# Changes to a minibinder against a Streptomyces LuxR family regulator

The target is a LuxR family transcriptional regulator from Streptomyces.

Target sequence: MGEMSTRHDAHVLVADDSPARTLGIIQIVREFSYVRTISTSSFSELADAVDRTAPDLVLLGTAESPDSPDDDLTALVRHRTGNRVVRYITFGDPAQTRVTPSSVSAGLHGFLPDSATPEDFDRALSSALAGFTYFPREMTEELTERRMRFPELTRREQQVLDLLSGGLSNHRIARSLGIKEATVKMYVTQVLAKLNVESRLQACLKARGLTSAAA

Starting binder sequence: MSIEEFFRRLRERLDGLSNEALLEFIARLLEANGFTPEQREAVIAEMRASGARPEPHIEPKGRGLATYFVWPPAGNPDFVHVLAVIVTAEDLR

The predicted pose of the binder on its target:
Amino acid sequence: MGEMSTRHDAHVLVADDSPARTLGIIQIVREFSYVRTISTSSFSELADAVDRTAPDLVLLGTAESPDSPDDDLTALVRHRTGNRVVRYITFGDPAQTRVTPSSVSAGLHGFLPDSATPEDFDRALSSALAGFTYFPREMTEELTERRMRFPELTRREQQVLDLLSGGLSNHRIARSLGIKEATVKMYVTQVLAKLNVESRLQACLKARGLTSAAA
Amino acid sequence: MSIEEFFRRLRERLDGLSNEALLEFIARLLEANGFTPEQREAVIAEMRASGARPEPHIEPKGRGLATYFVWPPAGNPDFVHVLAVIVTAEDLR
């Protein structure tokens, strides 16, 4: 005897400015039995598309923006949907997005890197529709750990601080971020100056909240 | 009760529960956080299917404690599920 399912088939909105990436995502997602409708949008039209079509889930592509943090894309989705929390999953390059515990409360339900398989898409979408999340294992610390905030650091500088606090050499930081080692050295210098510390060790301690602040 | 004592009591509660009692506590936290019965069932079923004990991470947030439960999807070690709830003093009593 089959049980009646009460869930409805889903409407998925794919929001991305790359036609090729959009087509690739559509070809994967259209194969899922619980997906009834797929619509598309550019980044600039996203808020209007959400209002017009009321999707169950938004798949949001990552995009490089000049000196703009990925927080802008997350804030844009949340802000333009008004008081309604829209579930979304971002996809693409993890260096182009910043994931924090507050991202989840704002509606982020997963991230799919370029290496994600169709099975990963299936798990991410079905999890999000059920109300929980699906993230690469390496994002666990970013999703769950409190890190000291330093408003004077740019997003890139904070990324560098986080990696050096994890013990990575400049070379490994460069590989992790996909930038030149000389550029990492510049960021490390700026981080030390902005944190008013003299060494990597002092920066690591400050980032972990291990400098004196008792009382 | 101070936030530090609240943190300590929540940590001790979570660490001291059996696996099944932990899932029952999480289910009550989900209800207190406004999850629907269907959403609560889905989360708990996935936690059971995983077979792994959800790992709690606790941080102060406002007057409550933000608590993040992390567990692996069944059969897929490259990803994790994260559930975020706010715990209040009433949830401990």

All structures and binding outcomes here are computed predictions, not laboratory measurements.

## G75N + F79L

The takeaway for G75N + F79L is that predicted binding deteriorates sharply against the starting design, our first reference. There, binder Gly75 grazes target Arg123, while binder Phe79, in strand 3, rests against target Pro113, Asp120, Tyr134, Phe135 and Pro136. Leucine may fill that site poorly, but the candidate cannot be placed reliably, and either change could be responsible.

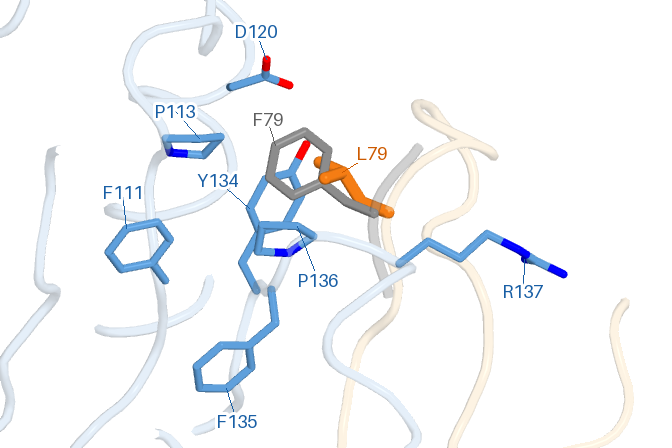
F79L overlaid on the reference pose near target Pro113, Tyr134 and Pro136, with the old side chain gray, the new one orange and target residues blue. Throughout, dashed lines are the polar contacts of just the one model drawn; only those that persist from model to model count as bonds in the text.

## P60I + F79A

For this binder, P60I + F79A is predicted to hinder binding. Binder Pro60, in strand 1, has no stable target contact, whereas alanine at 79 removes a well-packed ring. Lost packing is a plausible cause, though the new pose is too uncertain to confirm it.

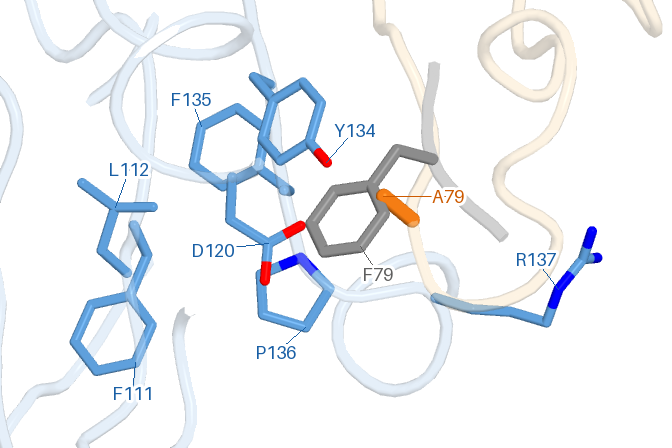
F79A beside target Asp120, Tyr134, Phe135 and Pro136.

## V43Y + V70Y

Per the model, V43Y + V70Y probably lowers affinity. Binder Val43 in helix 3 meets target Phe132, and binder Val70 in strand 2 meets target Thr140. Tyrosine may be too bulky at either site, but no dependable pose emerges.

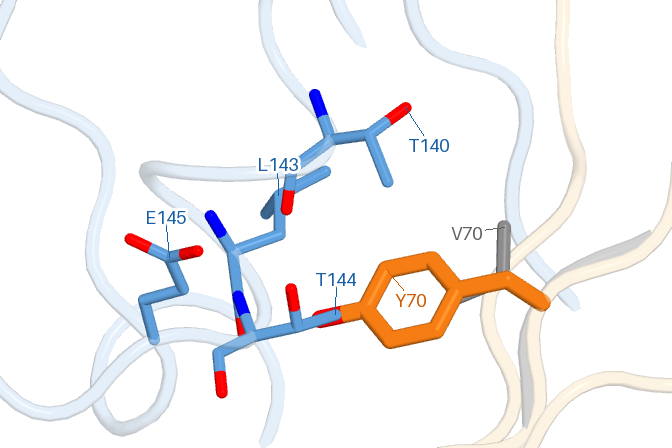
V70Y overlaid on the reference pose near target Thr140, Leu143 and Thr144.

## H57L + N76M

Within the binder, H57L + N76M greatly decreases predicted affinity. Binder His57, in strand 1, lies against target Thr144, and the binder's loop residue Asn76 hydrogen-bonds to target Asp120 and Tyr134. Methionine cannot replace those bonds, which may explain the loss, although the candidate's placement is unresolved.

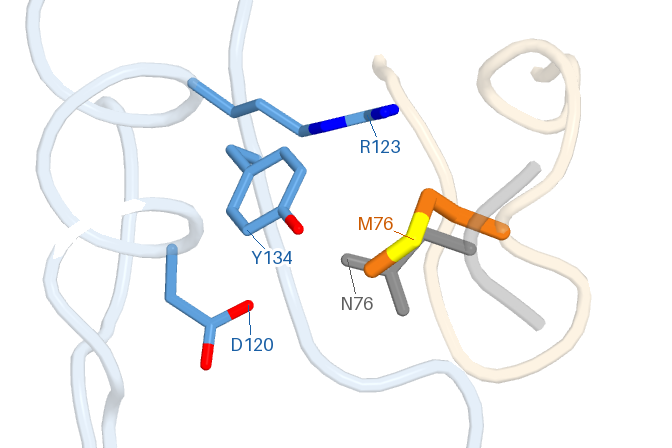
N76M beside target Asp120, Arg123 and Tyr134.

## F7Y + L83V

The takeaway for F7Y + L83V is that predicted binding improves greatly. Neither original residue holds a steady contact. Now binder Val83, in strand 3, sits against target Phe132, while binder Tyr7, in helix 1, brushes target Arg208. The hydrophobic contact looks the likelier cause, but neither change is tested alone. This candidate becomes the reference.

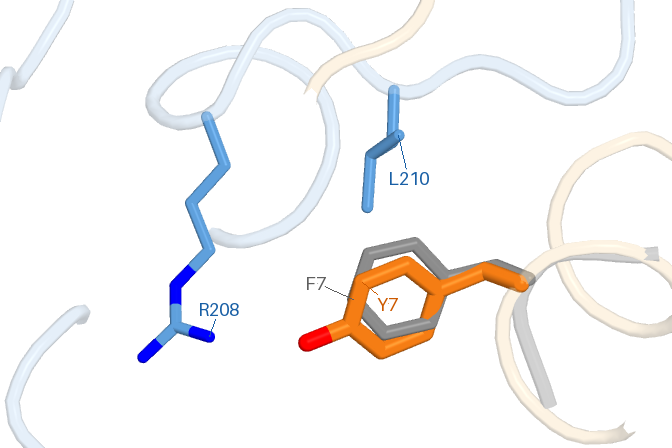
F7Y near target Arg208 and Leu210, with the old binder overlaid on the new pose.

## A42I + V82I

For this binder, A42I + V82I helps predicted binding. In helix 3, binder Ile42 packs against target Ala130 and Phe132, which alanine hardly reaches. In strand 3, binder Ile82 keeps its backbone bonds to target Thr133 and trades contact with target Leu143 for Phe135 and Thr140. Fuller nonpolar packing may account for the gain, and both changes enter the reference.

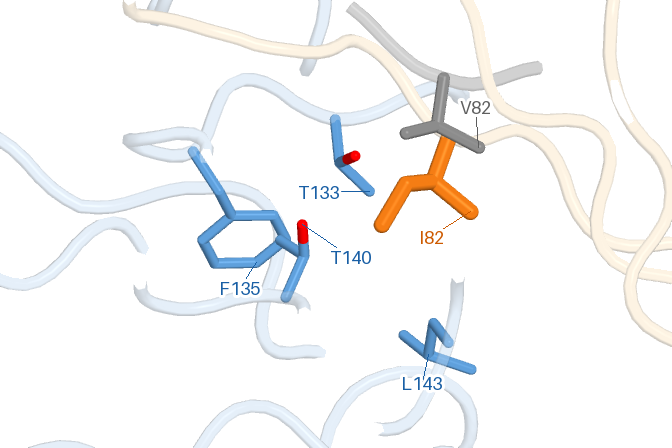
V82I among target Thr133, Phe135, Thr140 and Leu143.

## E5K + N76L

Per the model, E5K + N76L probably lowers affinity a great deal. Binder position 5, in helix 1, loses only a marginal contact. Binder Leu76 leans on target Arg123 and Tyr134 but forfeits asparagine's hydrogen bonds, and the pose shifts. Both candidates with a hydrophobic residue at 76 fare badly, suggesting that this site needs a polar group.

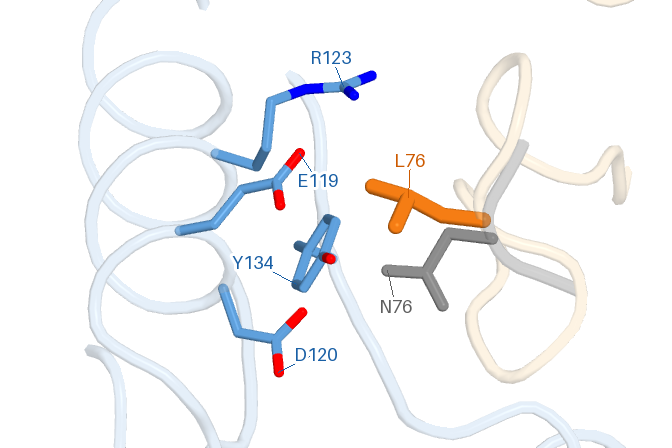
N76L beside target Asp120, Arg123 and Tyr134.

## P73A + I82T

Within the binder, P73A + I82T increases predicted affinity. The binder's loop residue Ala73 touches target Tyr134, as proline does. Binder Thr82 gives up isoleucine's packing but keeps the backbone bonds and adds a hydrogen bond to target Thr133. The pose also moves, letting the backbone of binder Gly75 bond to target Arg123. These polar contacts may outweigh the lost packing, and both changes carry forward.

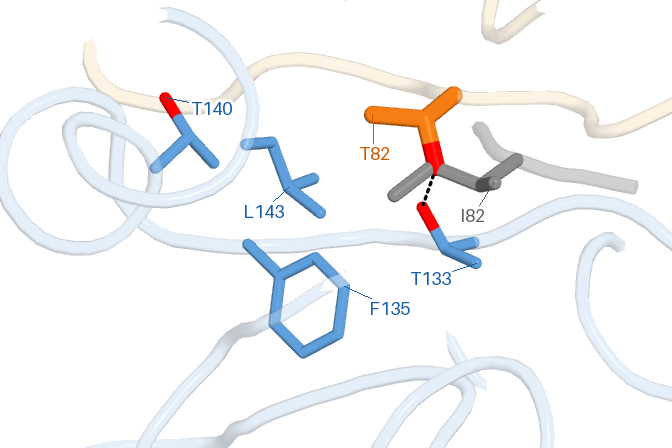
I82T with target Thr133, Phe135, Thr140 and Leu143.

## E5P + V83E

The takeaway for E5P + V83E is that predicted binding deteriorates severely. Binder Glu83 only skims target Gly131 and Phe132, and in the shifted pose binder Val43 and Trp71 also lose that phenylalanine. A charge probably disrupts this hydrophobic cluster. Binder Pro5 has no lasting target contact, though it could disturb helix 1.

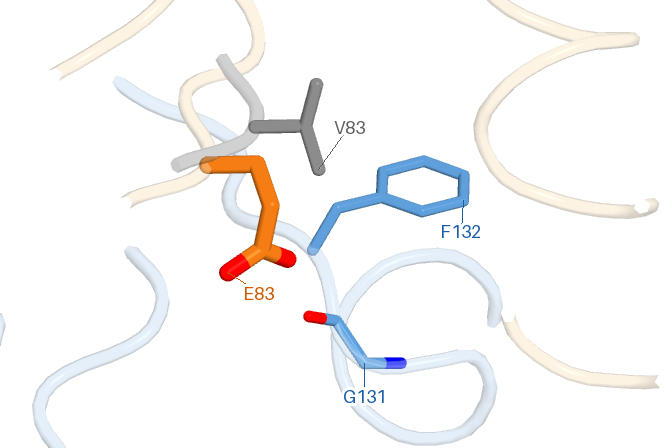
V83E beside target Gly131 and Phe132.

## D78A + F79M

For this binder, D78A + F79M is predicted to be roughly neutral, so the reference stands. The binder's loop residue 78 bonds to target Arg137 backbone to backbone, which alanine does too. Binder Met79 loses target Pro113 and Asp120 but retains Tyr134, Phe135 and Pro136. Its long, flexible chain may mimic the ring better than leucine or alanine, though those are tested with different partners on an earlier reference.

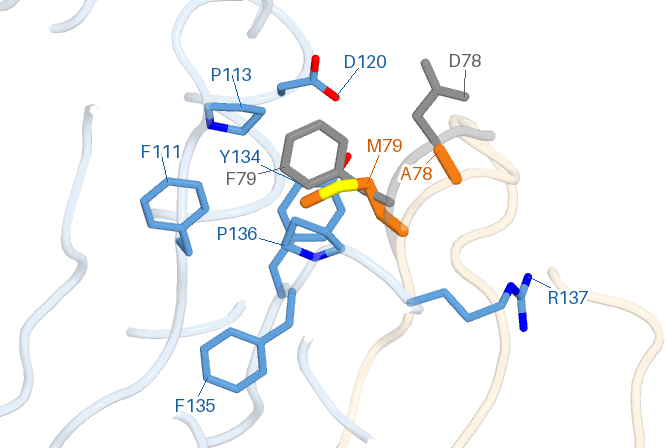
D78A + F79M near target Tyr134, Phe135, Pro136 and Arg137.

## E59D + V80S

Per the model, E59D + V80S probably leaves affinity about the same. Binder position 59, in strand 1, makes only glancing contacts with either acid. Binder Ser80, in strand 3, loses valine's packing against target Arg137 and Thr140 but still pairs with the backbone of target Phe135. The main chain seems to matter most here.

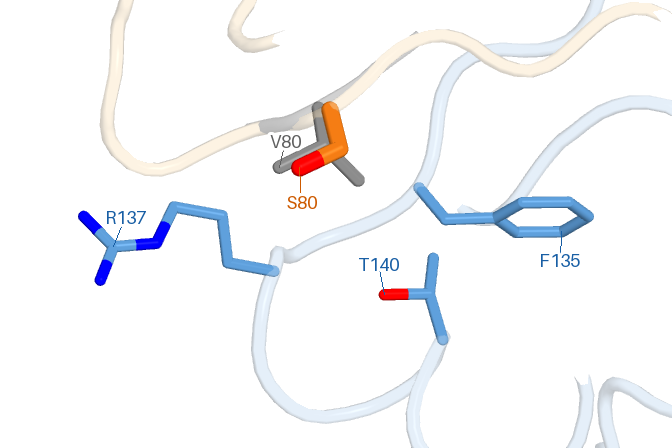
V80S beside target Phe135, Arg137 and Thr140.

## F6V + E38W

Within the binder, F6V + E38W has little effect on predicted affinity. Binder position 6, in helix 1, has no regular target partner either way. In helix 3, binder Trp38 settles against target Leu129 and Ala130, replacing glutamate's faint contacts with target Met4, Thr6 and Arg7. The contacts do not explain why this extra packing brings no gain.

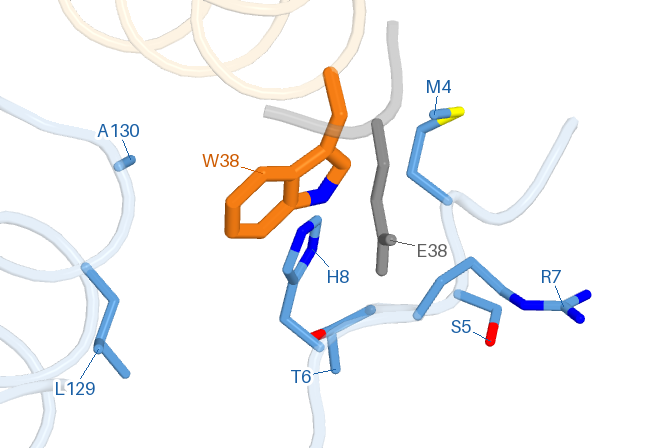
E38W near target Met4, Thr6, Arg7, Leu129 and Ala130.

## E5S + F6Y

The takeaway for E5S + F6Y is that predicted binding holds steady. The pose moves, but neither of these binder positions in helix 1 engages the target consistently before or after, which probably explains the tolerance.

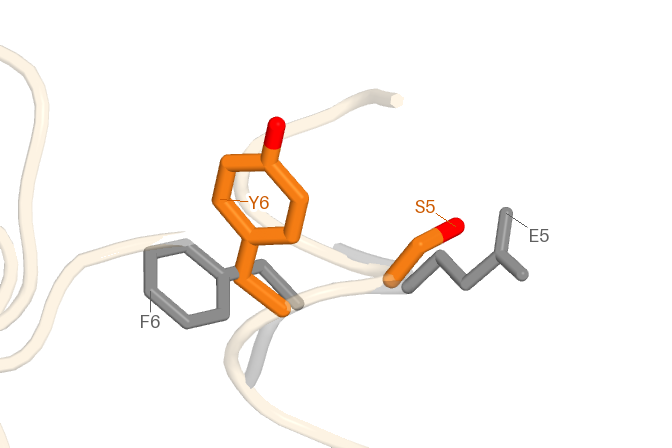
E5S + F6Y with the old binder overlaid on the new pose and no target residue near enough to draw.

## E4N + H81Y

For this binder, E4N + H81Y is essentially neutral in the predictions. As the pose shifts, binder position 4, in helix 1, moves from target Leu201 to Glu152. Binder Tyr81, in strand 3, keeps target Phe132 and Tyr134 and adds Arg123 and Ser127, but loses histidine's hydrogen bond to the target Thr133 backbone. Gains and losses may cancel.

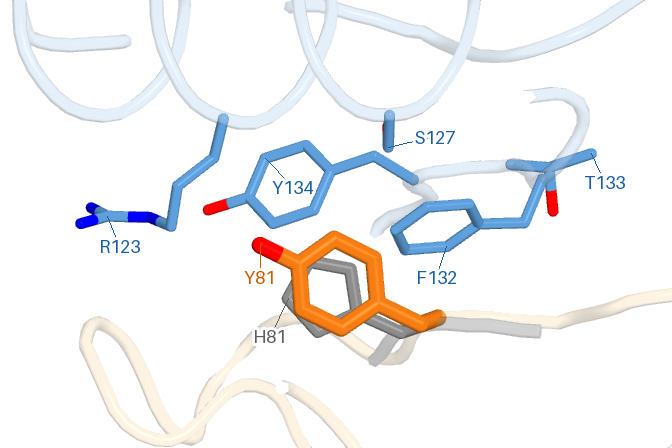
H81Y among target Arg123, Ser127, Phe132, Thr133 and Tyr134.

## S2H + G75I

Per the model, S2H + G75I probably does not alter affinity much. Binder position 2, near the chain's start, finds no stable partner. The binder's loop residue Ile75 exchanges glycine's backbone bond to target Arg123 for packing against target Glu119 and Arg123. In the altered pose, binder Glu46 forms a salt bridge with that arginine, perhaps compensating.

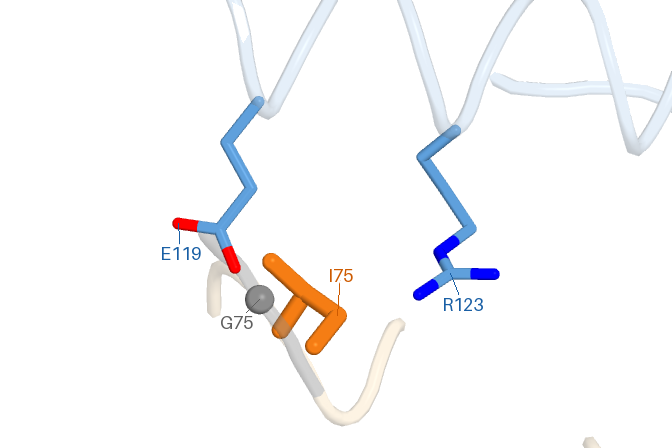
G75I beside target Glu119 and Arg123.

## Y7I + V83I

Within the binder, Y7I + V83I leaves modelled affinity largely unchanged. Binder Tyr7 has no persistent contact in the current reference, and isoleucine gains none. Binder Ile83 still meets target Phe132 despite a shifted pose, so either beta-branched hydrophobic residue appears to suit that ring.

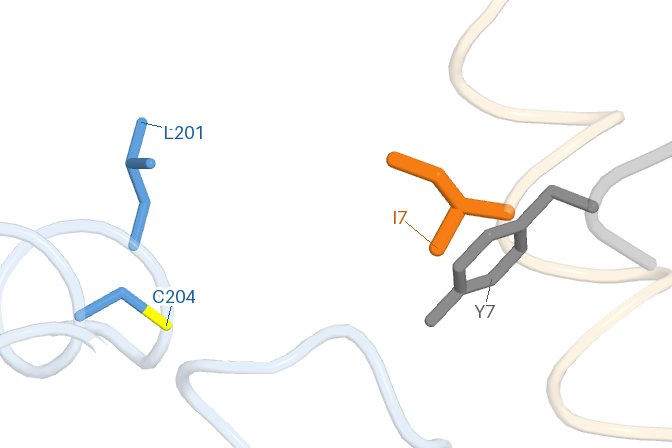
Y7I near target Leu201 and Cys204.

## V43F + T82N

The takeaway for V43F + T82N is that predicted binding deteriorates steeply. Binder Phe43 spreads across target Ala130, Gly131 and Phe132, while binder Phe35 loses its contact with target Gly131. Binder Asn82 keeps the backbone bonds to target Thr133 but lacks threonine's side-chain bond. Crowding at 43 would also fit the earlier V43Y result, though the lost bond may contribute.

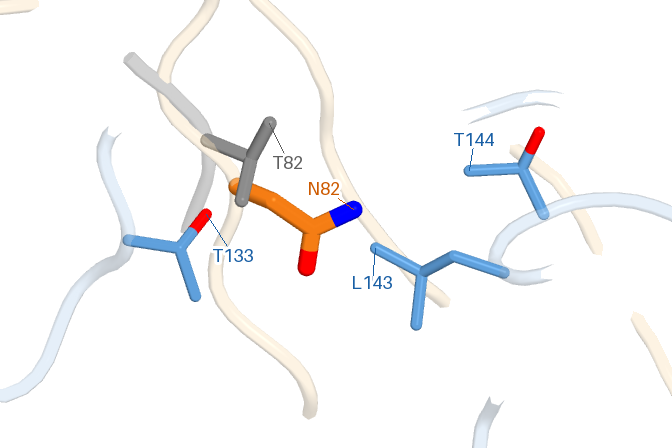
T82N beside target Thr133, Leu143 and Thr144.

## F7Y + A42I + P73A + V82T + L83V

The best design overall is the reference reached with P73A + I82T, and its predicted binding is far better than the start's. It carries F7Y + A42I + P73A + V82T + L83V, with position 82 passing through isoleucine on the way.

Final binder sequence: MSIEEFYRRLRERLDGLSNEALLEFIARLLEANGFTPEQREIVIAEMRASGARPEPHIEPKGRGLATYFVWPAAGNPDFVHTVAVIVTAEDLR

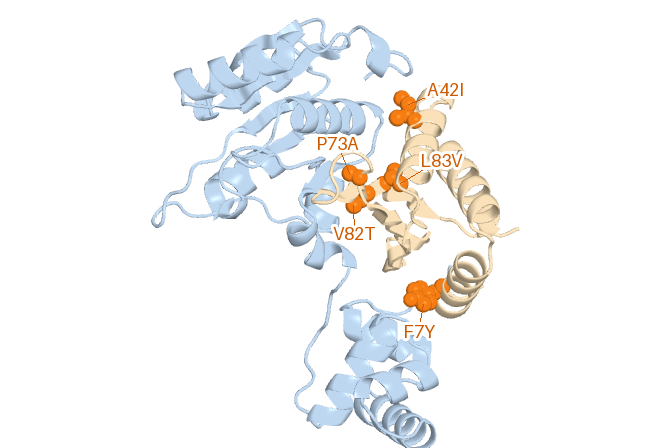
The final complex, with the target pale blue, the binder pale orange and side chains that differ from the start as orange spheres.

## What this target wants from a binder

The predictions favor backbone pairing of binder positions 78, 80 and 82 with target Arg137, Phe135 and Thr133. Small side chains are tolerated at 78 and 80. At 82, the best design uses threonine, whose hydroxyl can add a hydrogen bond.

Around target Phe132, they favor a hydrophobic cluster of binder Ile42, Val43, Trp71 and valine or isoleucine at 83. Around target Tyr134, they favor phenylalanine or methionine at binder position 79 and histidine or tyrosine at 81, with binder Asn76 bonding to target Asp120.

Because the changes come in pairs, single-position rules remain inferences. With that caution, the predictions argue against aromatic bulk at binder position 43, hydrophobic residues at 76, leucine or alanine at 79, and a negative charge at 83.